The starting design is an 84-residue minibinder that lays two helices against an EF-hand domain-containing protein from Micromonas.

Starting design: QEEEEGSFFFSREYRRRLRRELRRIQRKMERYRRLAKAILKEIREAEKRGEDDSEELRELRRILREVFMNLFYLMANFEMLANQ

Target: MGCLISKETPTNAPAGRGPSALDVAQLKSYRDLFNRLDKNKDGKLTARELQEGALRELEFEATAKECKVLVDEVTSTGEVEFSEFLTVMCTGVGPAEEVLLRRFNSVRNKLKYHSADLVAVAG

Predicted starting complex, target first:
Amino acid sequence: MGCLISKETPTNAPAGRGPSALDVAQLKSYRDLFNRLDKNKDGKLTARELQEGALRELEFEATAKECKVLVDEVTSTGEVEFSEFLTVMCTGVGPAEEVLLRRFNSVRNKLKYHSADLVAVAG
Amino acid sequence: QEEEEGSFFFSREYRRRLRRELRRIQRKMERYRRLAKAILKEIREAEKRGEDDSEELRELRRILREVFMNLFYLMANFEMLANQ
Repeated sequence: MGCLISKETPTNAPAGRGPSALDVAQLKSYRDLFNRLDKNKDGKLTARELQEGALRELEFEATAKECKVLVDEVTSTGEVEFSEFLTVMCTGVGPAEEVLLRRFNSVRNKLKYHSADLVAVAG
Repeated sequence: QEEEEGSFFFSREYRRRLRRELRRIQRKMERYRRLAKAILKEIREAEKRGEDDSEELRELRRILREVFMNLFYLMANFEMLANQ
């Protein structure tokens, strides 16, 4: 249990959960979300359903290729089952916003150096 | 009346804390959404330059996955709290 998400209760913050199991309200919310994404109600979430759900629910536009990359990181079958979705929600939401921002800025800086090198060569 | 006022204040304070937390979650989701868009922009620009399989591009995709998972996590928590 190295994840700090588990030390906060679900009533005050979007903390993950600790070693204890989800309470009924959290489980219902995850199930309701999954069910809204799973349009054909077959209990599995495809990259297409993820793409459409993300646009509809989060106003987040991604290509089918981008969503397939995300799905493939979660499952090897090409379709995400609710148990896999739940596992990611409980364990995969570890990095704090600040950590993700630092990682992004680091990569973006590396990309800027590469772009600057290209411009210098071309000029 | 004192008991009624105490119960009212407790319930009112709870609802005020709940609304504050819901707004905090919404603001955090907006920040994550903006971050996701910035990451996608970098991915798409790198792909236009023909950089389809660089270490930087793979890292961008990993970061995007984490951001995306956080957005769904926040949305589920928002719904949980809003339905209380």

Both binder helices meet the target's F104, while the second also sets F68, F72 and M75 into a hydrophobic surface around target L58. Salt bridges flank these patches. All structures and outcomes here are computed, and none has been checked by experiment. Each design modifies the running best, and its replacements carry forward only if it takes that place.

The first design makes R33E and N70H. R33 hydrogen-bonds to the target's L58 backbone and touches its E59; N70 grazes target P95 and L100. Predicted binding is weaker. H70 gains a hydrogen bond to the target's P95 backbone, but E33 loses contact, perhaps repelled by target E59.

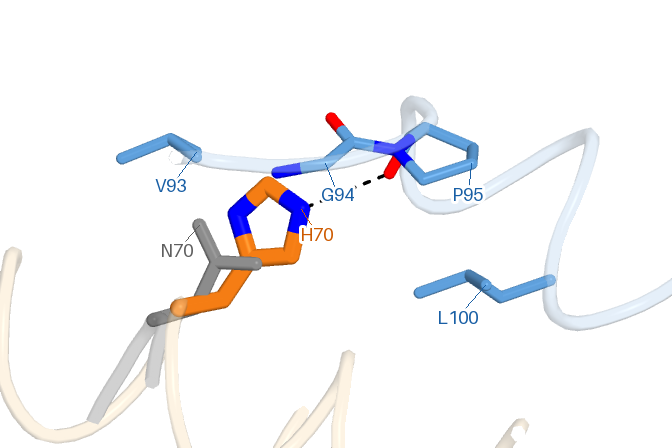
N70H near target V93, P95 and L100, with the old side chain gray, the new one orange and target residues blue. In every panel, a dashed line is a polar contact in that particular model; the description keeps to bonds found in a majority of the models.

Next come R44Q, at a salt bridge with target E66, and L71D, at a contact with target L58. Predicted affinity falls sharply. The bridge disappears and D71 hardly reaches the target. Placing a charge beside hydrophobic residues probably adds to the cost.

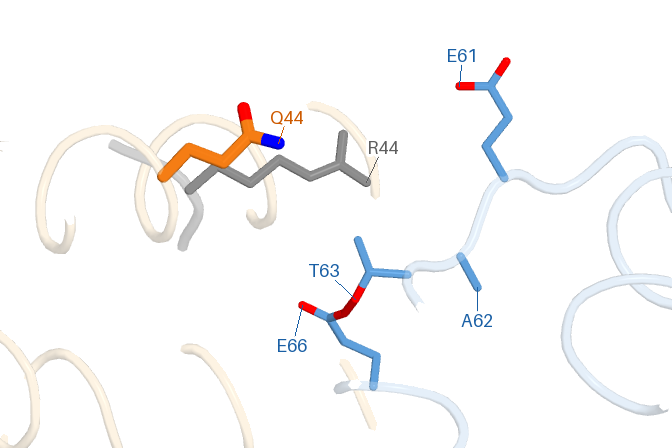
R44Q beside target A62, T63 and E66.

L35V shortens a side chain resting on target L101 and F104, while N70S changes a marginal contact. Predicted binding is about the same. V35 keeps target L101, which may suffice here, and S70 only brushes target V93.

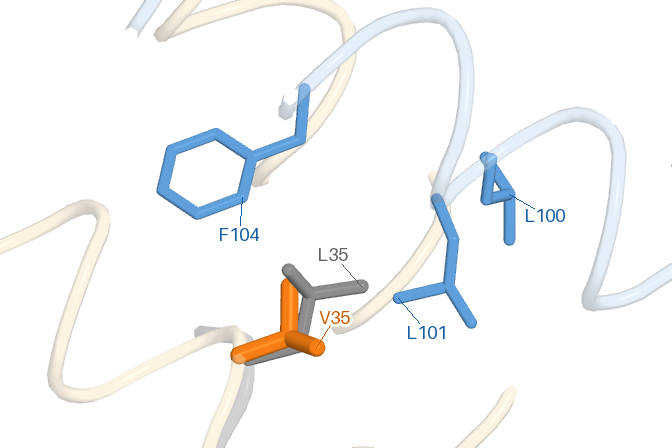
L35V with target L100, L101 and F104.

E3M alters a residue with no lasting target contact, and M69L one lying against target V88. This design is predicted to bind better and becomes the running best. M3 stays unengaged, whereas L69 reaches both target V88 and G92, making a closer leucine fit the likelier, though unisolated, cause.

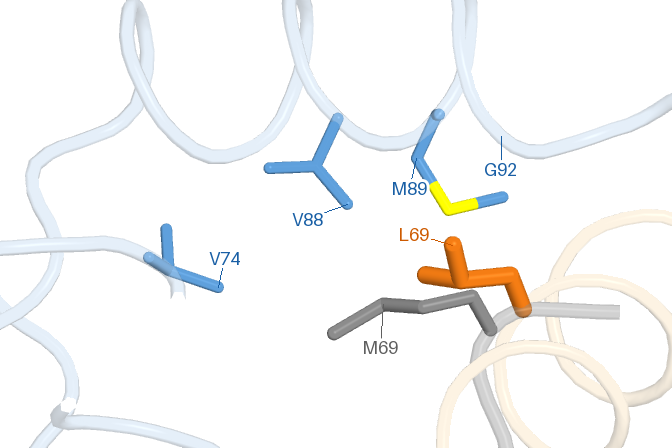
M69L among target V74, V88, M89 and G92.

E59D shortens the salt-bridge partner of target R103, and Y73I replaces a ring touching target V93. Together they are predicted to be harmless, but bring no gain. The bridge is lost and I73 meets target M89, possibly in compensation.

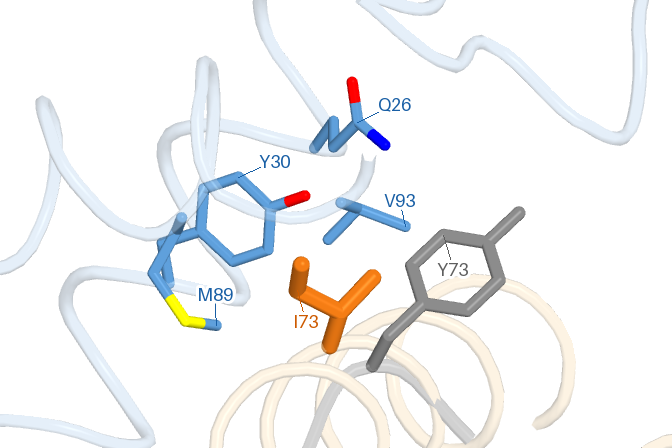
Y73I near target Y30, M89 and V93.

R31N replaces the arginine paired with target E97, while L69M restores methionine by target V88 and G92. Predicted affinity falls. N31 offers a hydrogen bond in place of the salt bridge, and M69 no longer reaches target G92; either loss could matter.

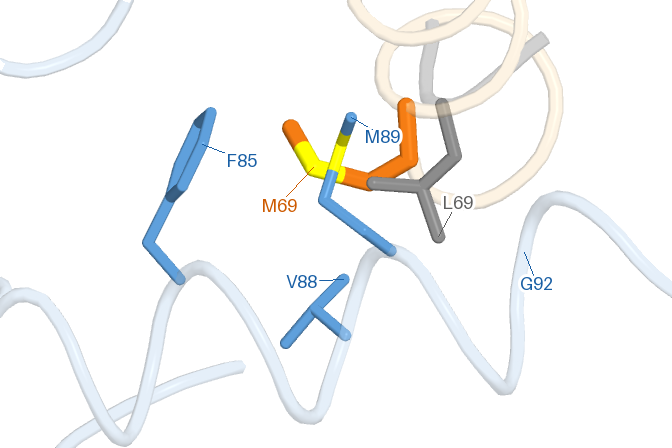
L69M beside target V88, M89 and G92.

E59K and L60K put lysines where the binder pairs with target R103 and covers target F104 and V107. The design is predicted to bind far worse. Both lysines still touch the target, but the bridge is gone. K59 probably faces repulsion, while K60 brings charge into a hydrophobic patch.

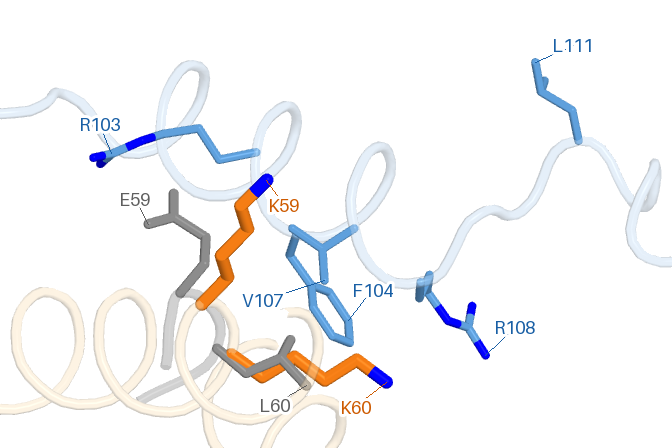
L60K and E59K with target R103, F104 and V107.

R33Q revisits the bond to the target's L58 backbone, alongside E56R, where glutamate touches target V107, K110 and L111 and hydrogen-bonds to its H114. Predicted binding weakens. Q33 keeps the backbone bond but leaves target E59. R56 loses target K110 and H114, suggesting that this basic edge prefers an acid.

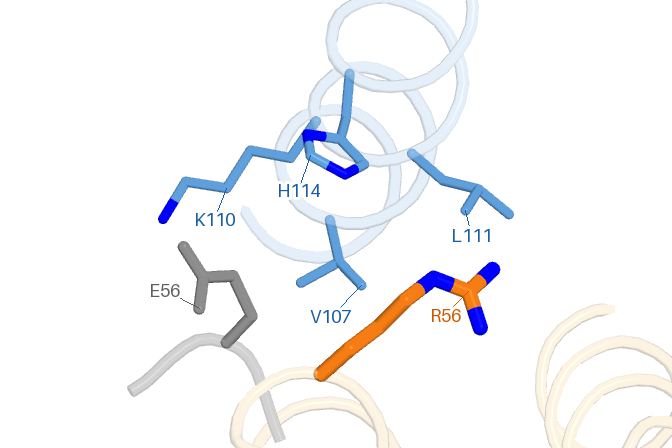
E56R facing target V107, K110, L111 and H114.

R61A trims a contact with target V69, and F68I removes a ring set against target L58, F60 and L70. The pair is predicted to be harmful. A61 scarcely reaches its partner and I68 loses target L58, so the smaller side chains may leave the surface underfilled.

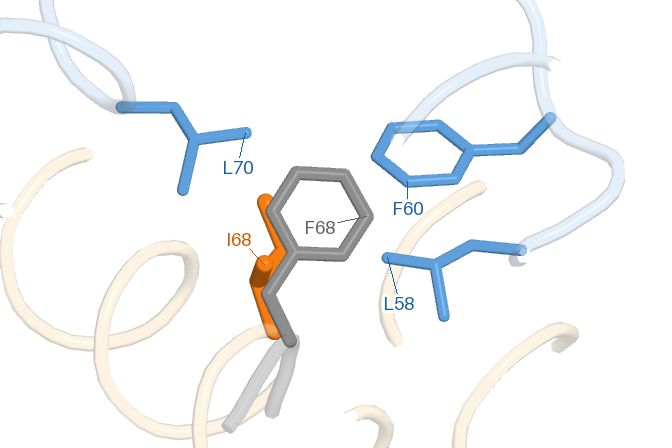
F68I against target L58, F60 and L70.

Y32R changes a residue bonded to the target's E97 backbone; I63E changes one nestled among target L100, R103 and F104. Predicted affinity holds roughly steady. R32 forms a salt bridge with target E97, while E63 retains only target R103. A gain may be masking a loss.

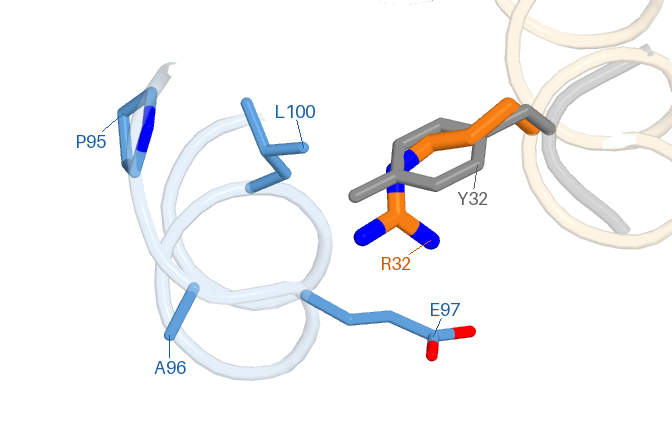
Y32R beside target E97 and L100.

L35V returns with L60M, altering two leucines that touch target F104. This combination is predicted to bind worse. M60 extends to target R108 and L111, but V35 now only skims target L101 and F104, and binder K37 and L40 lose target F60. Since valine was tolerated earlier, methionine or the pairing may unsettle the first helix.

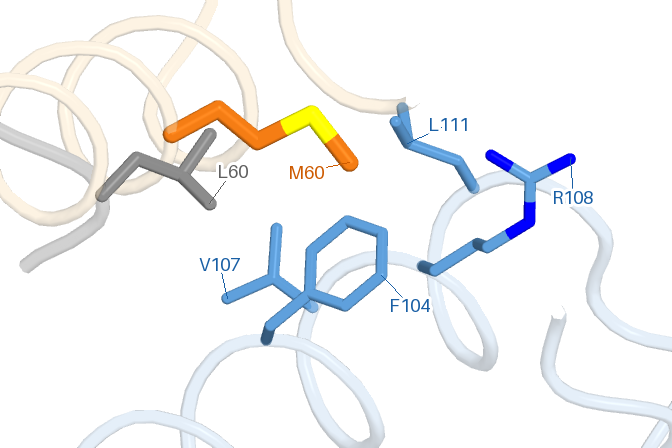
L60M with target F104, V107, R108 and L111.

R31Y replaces the charged partner of target E97, and M75G removes a side chain spanning target L33, E57 and L58. Weaker binding is predicted. Y31 keeps contact without the salt bridge, and G75 loses touch altogether. Glycine may also destabilize the helix.

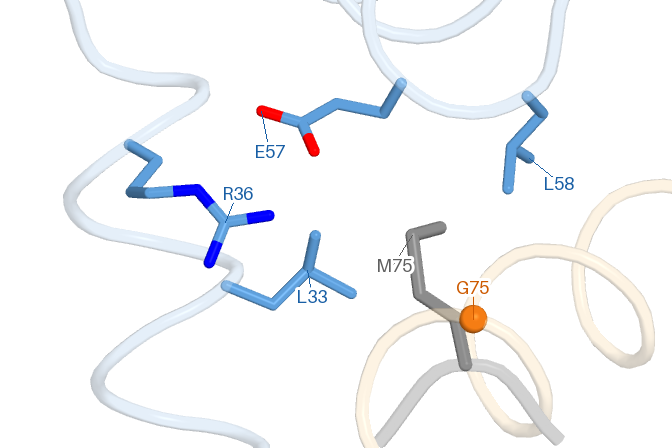
M75G near target L33, E57 and L58.

I39Y enlarges a residue on target F104, and A76V one against target S29 and Y30. Predicted affinity drops. Y39 adds a hydrogen bond to the target's L100 backbone, yet V76 loses target S29, and binder K37 and L40 shed contacts. Extra bulk may shift how the helices sit.

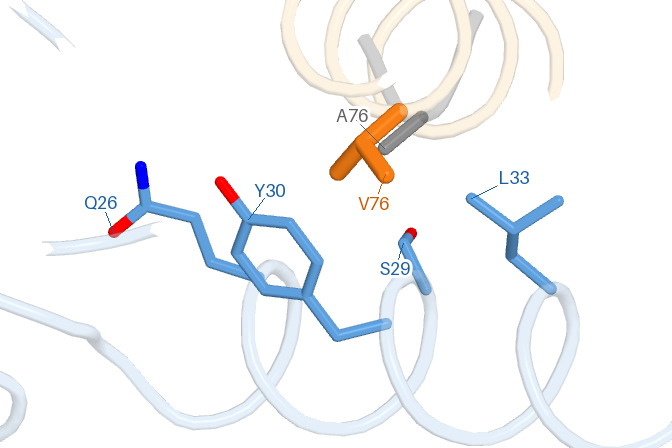
A76V beside target S29, Y30 and L33.

R65A removes an arginine that touches target L70 and pairs with target E73; Y73R replaces the tyrosine on target V93. Predicted affinity rises, making this the running best. A65 meets target V69, and R73 hydrogen-bonds to the backbone of target V88 and M89. Arginine suits exposed carbonyls, which may explain the gain, though alanine could also allow closer packing.

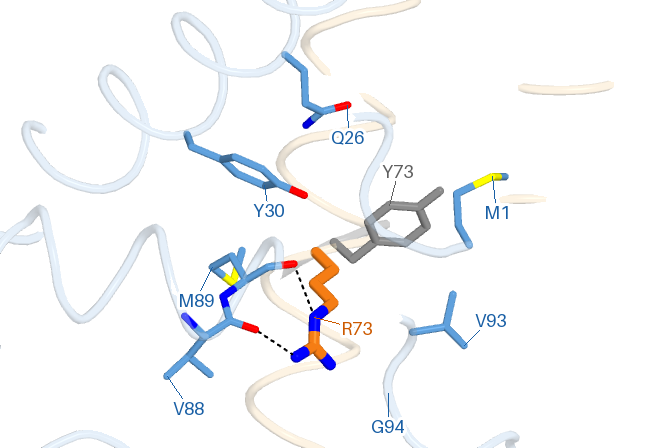
Y73R with target V88, M89 and V93.

M29K changes a glancing contact with target L58, and N77K a hydrogen bond to target Q26. Predicted binding is essentially unchanged. Neither lysine holds a contact, suggesting that the old interactions contribute little.

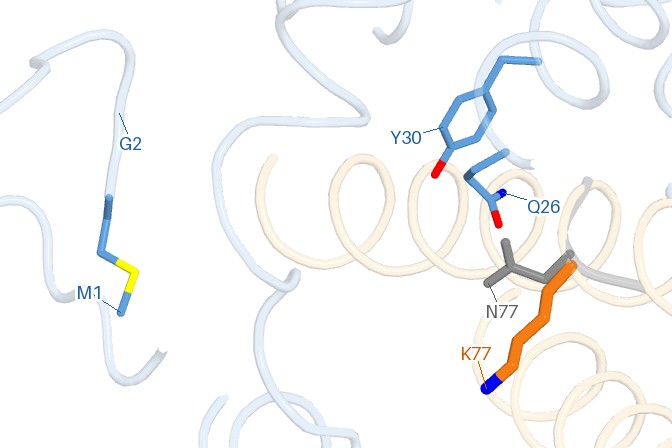
N77K near target Q26 and Y30.

R44K alters the salt-bridge partner of target E66, while I63V shortens a residue touching target L100, R103 and F104. The design is predicted to bind about as well. K44 loses the bridge and V63 loses target F104, but binder R61 now pairs with target E66, perhaps compensating.

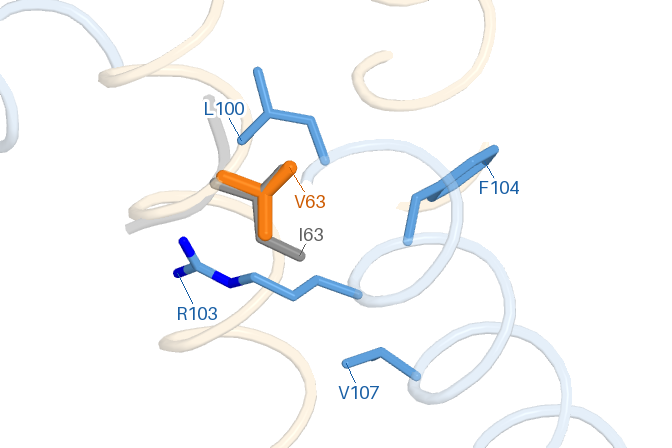
I63V among target L100, R103 and F104.

The best design overall carries E3M, M69L, R65A and Y73R. It is predicted to bind far better than the start, with a confidently modelled interface.

Final design: QEMEEGSFFFSREYRRRLRRELRRIQRKMERYRRLAKAILKEIREAEKRGEDDSEELRELRRILAEVFLNLFRLMANFEMLANQ

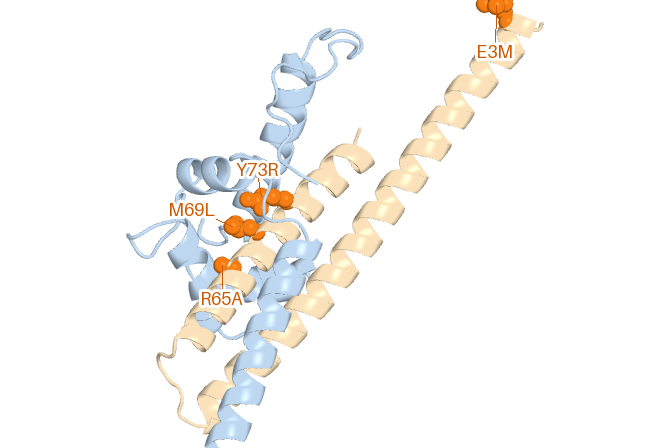
The final complex, with the target pale blue, the binder pale orange and side chains that differ from the start as orange spheres.

The predictions favor a binder that covers both hydrophobic patches with nonpolar side chains: L35, I39 and L60 around target F104, and F68, L71, F72 and M75 around target L58. F72 is supported by its contacts alone, since it was never replaced. Near target V88 and M89, the favored combination is leucine at binder position 69 and arginine at 73, with alanine at 65. At the edges, predictions favor keeping binder R31 opposite target E97, R33 by the target's L58 backbone, and an acid at 56. Binder positions 29, 63 and 77 appear more forgiving.

Predicted binding suffers in designs with charge at binder positions 60 or 71, reversed charge at 33, 56 or 59, smaller side chains at 68 or 75, or added bulk at 39 and 76. Because replacements come in pairs, each single-position preference remains an inference.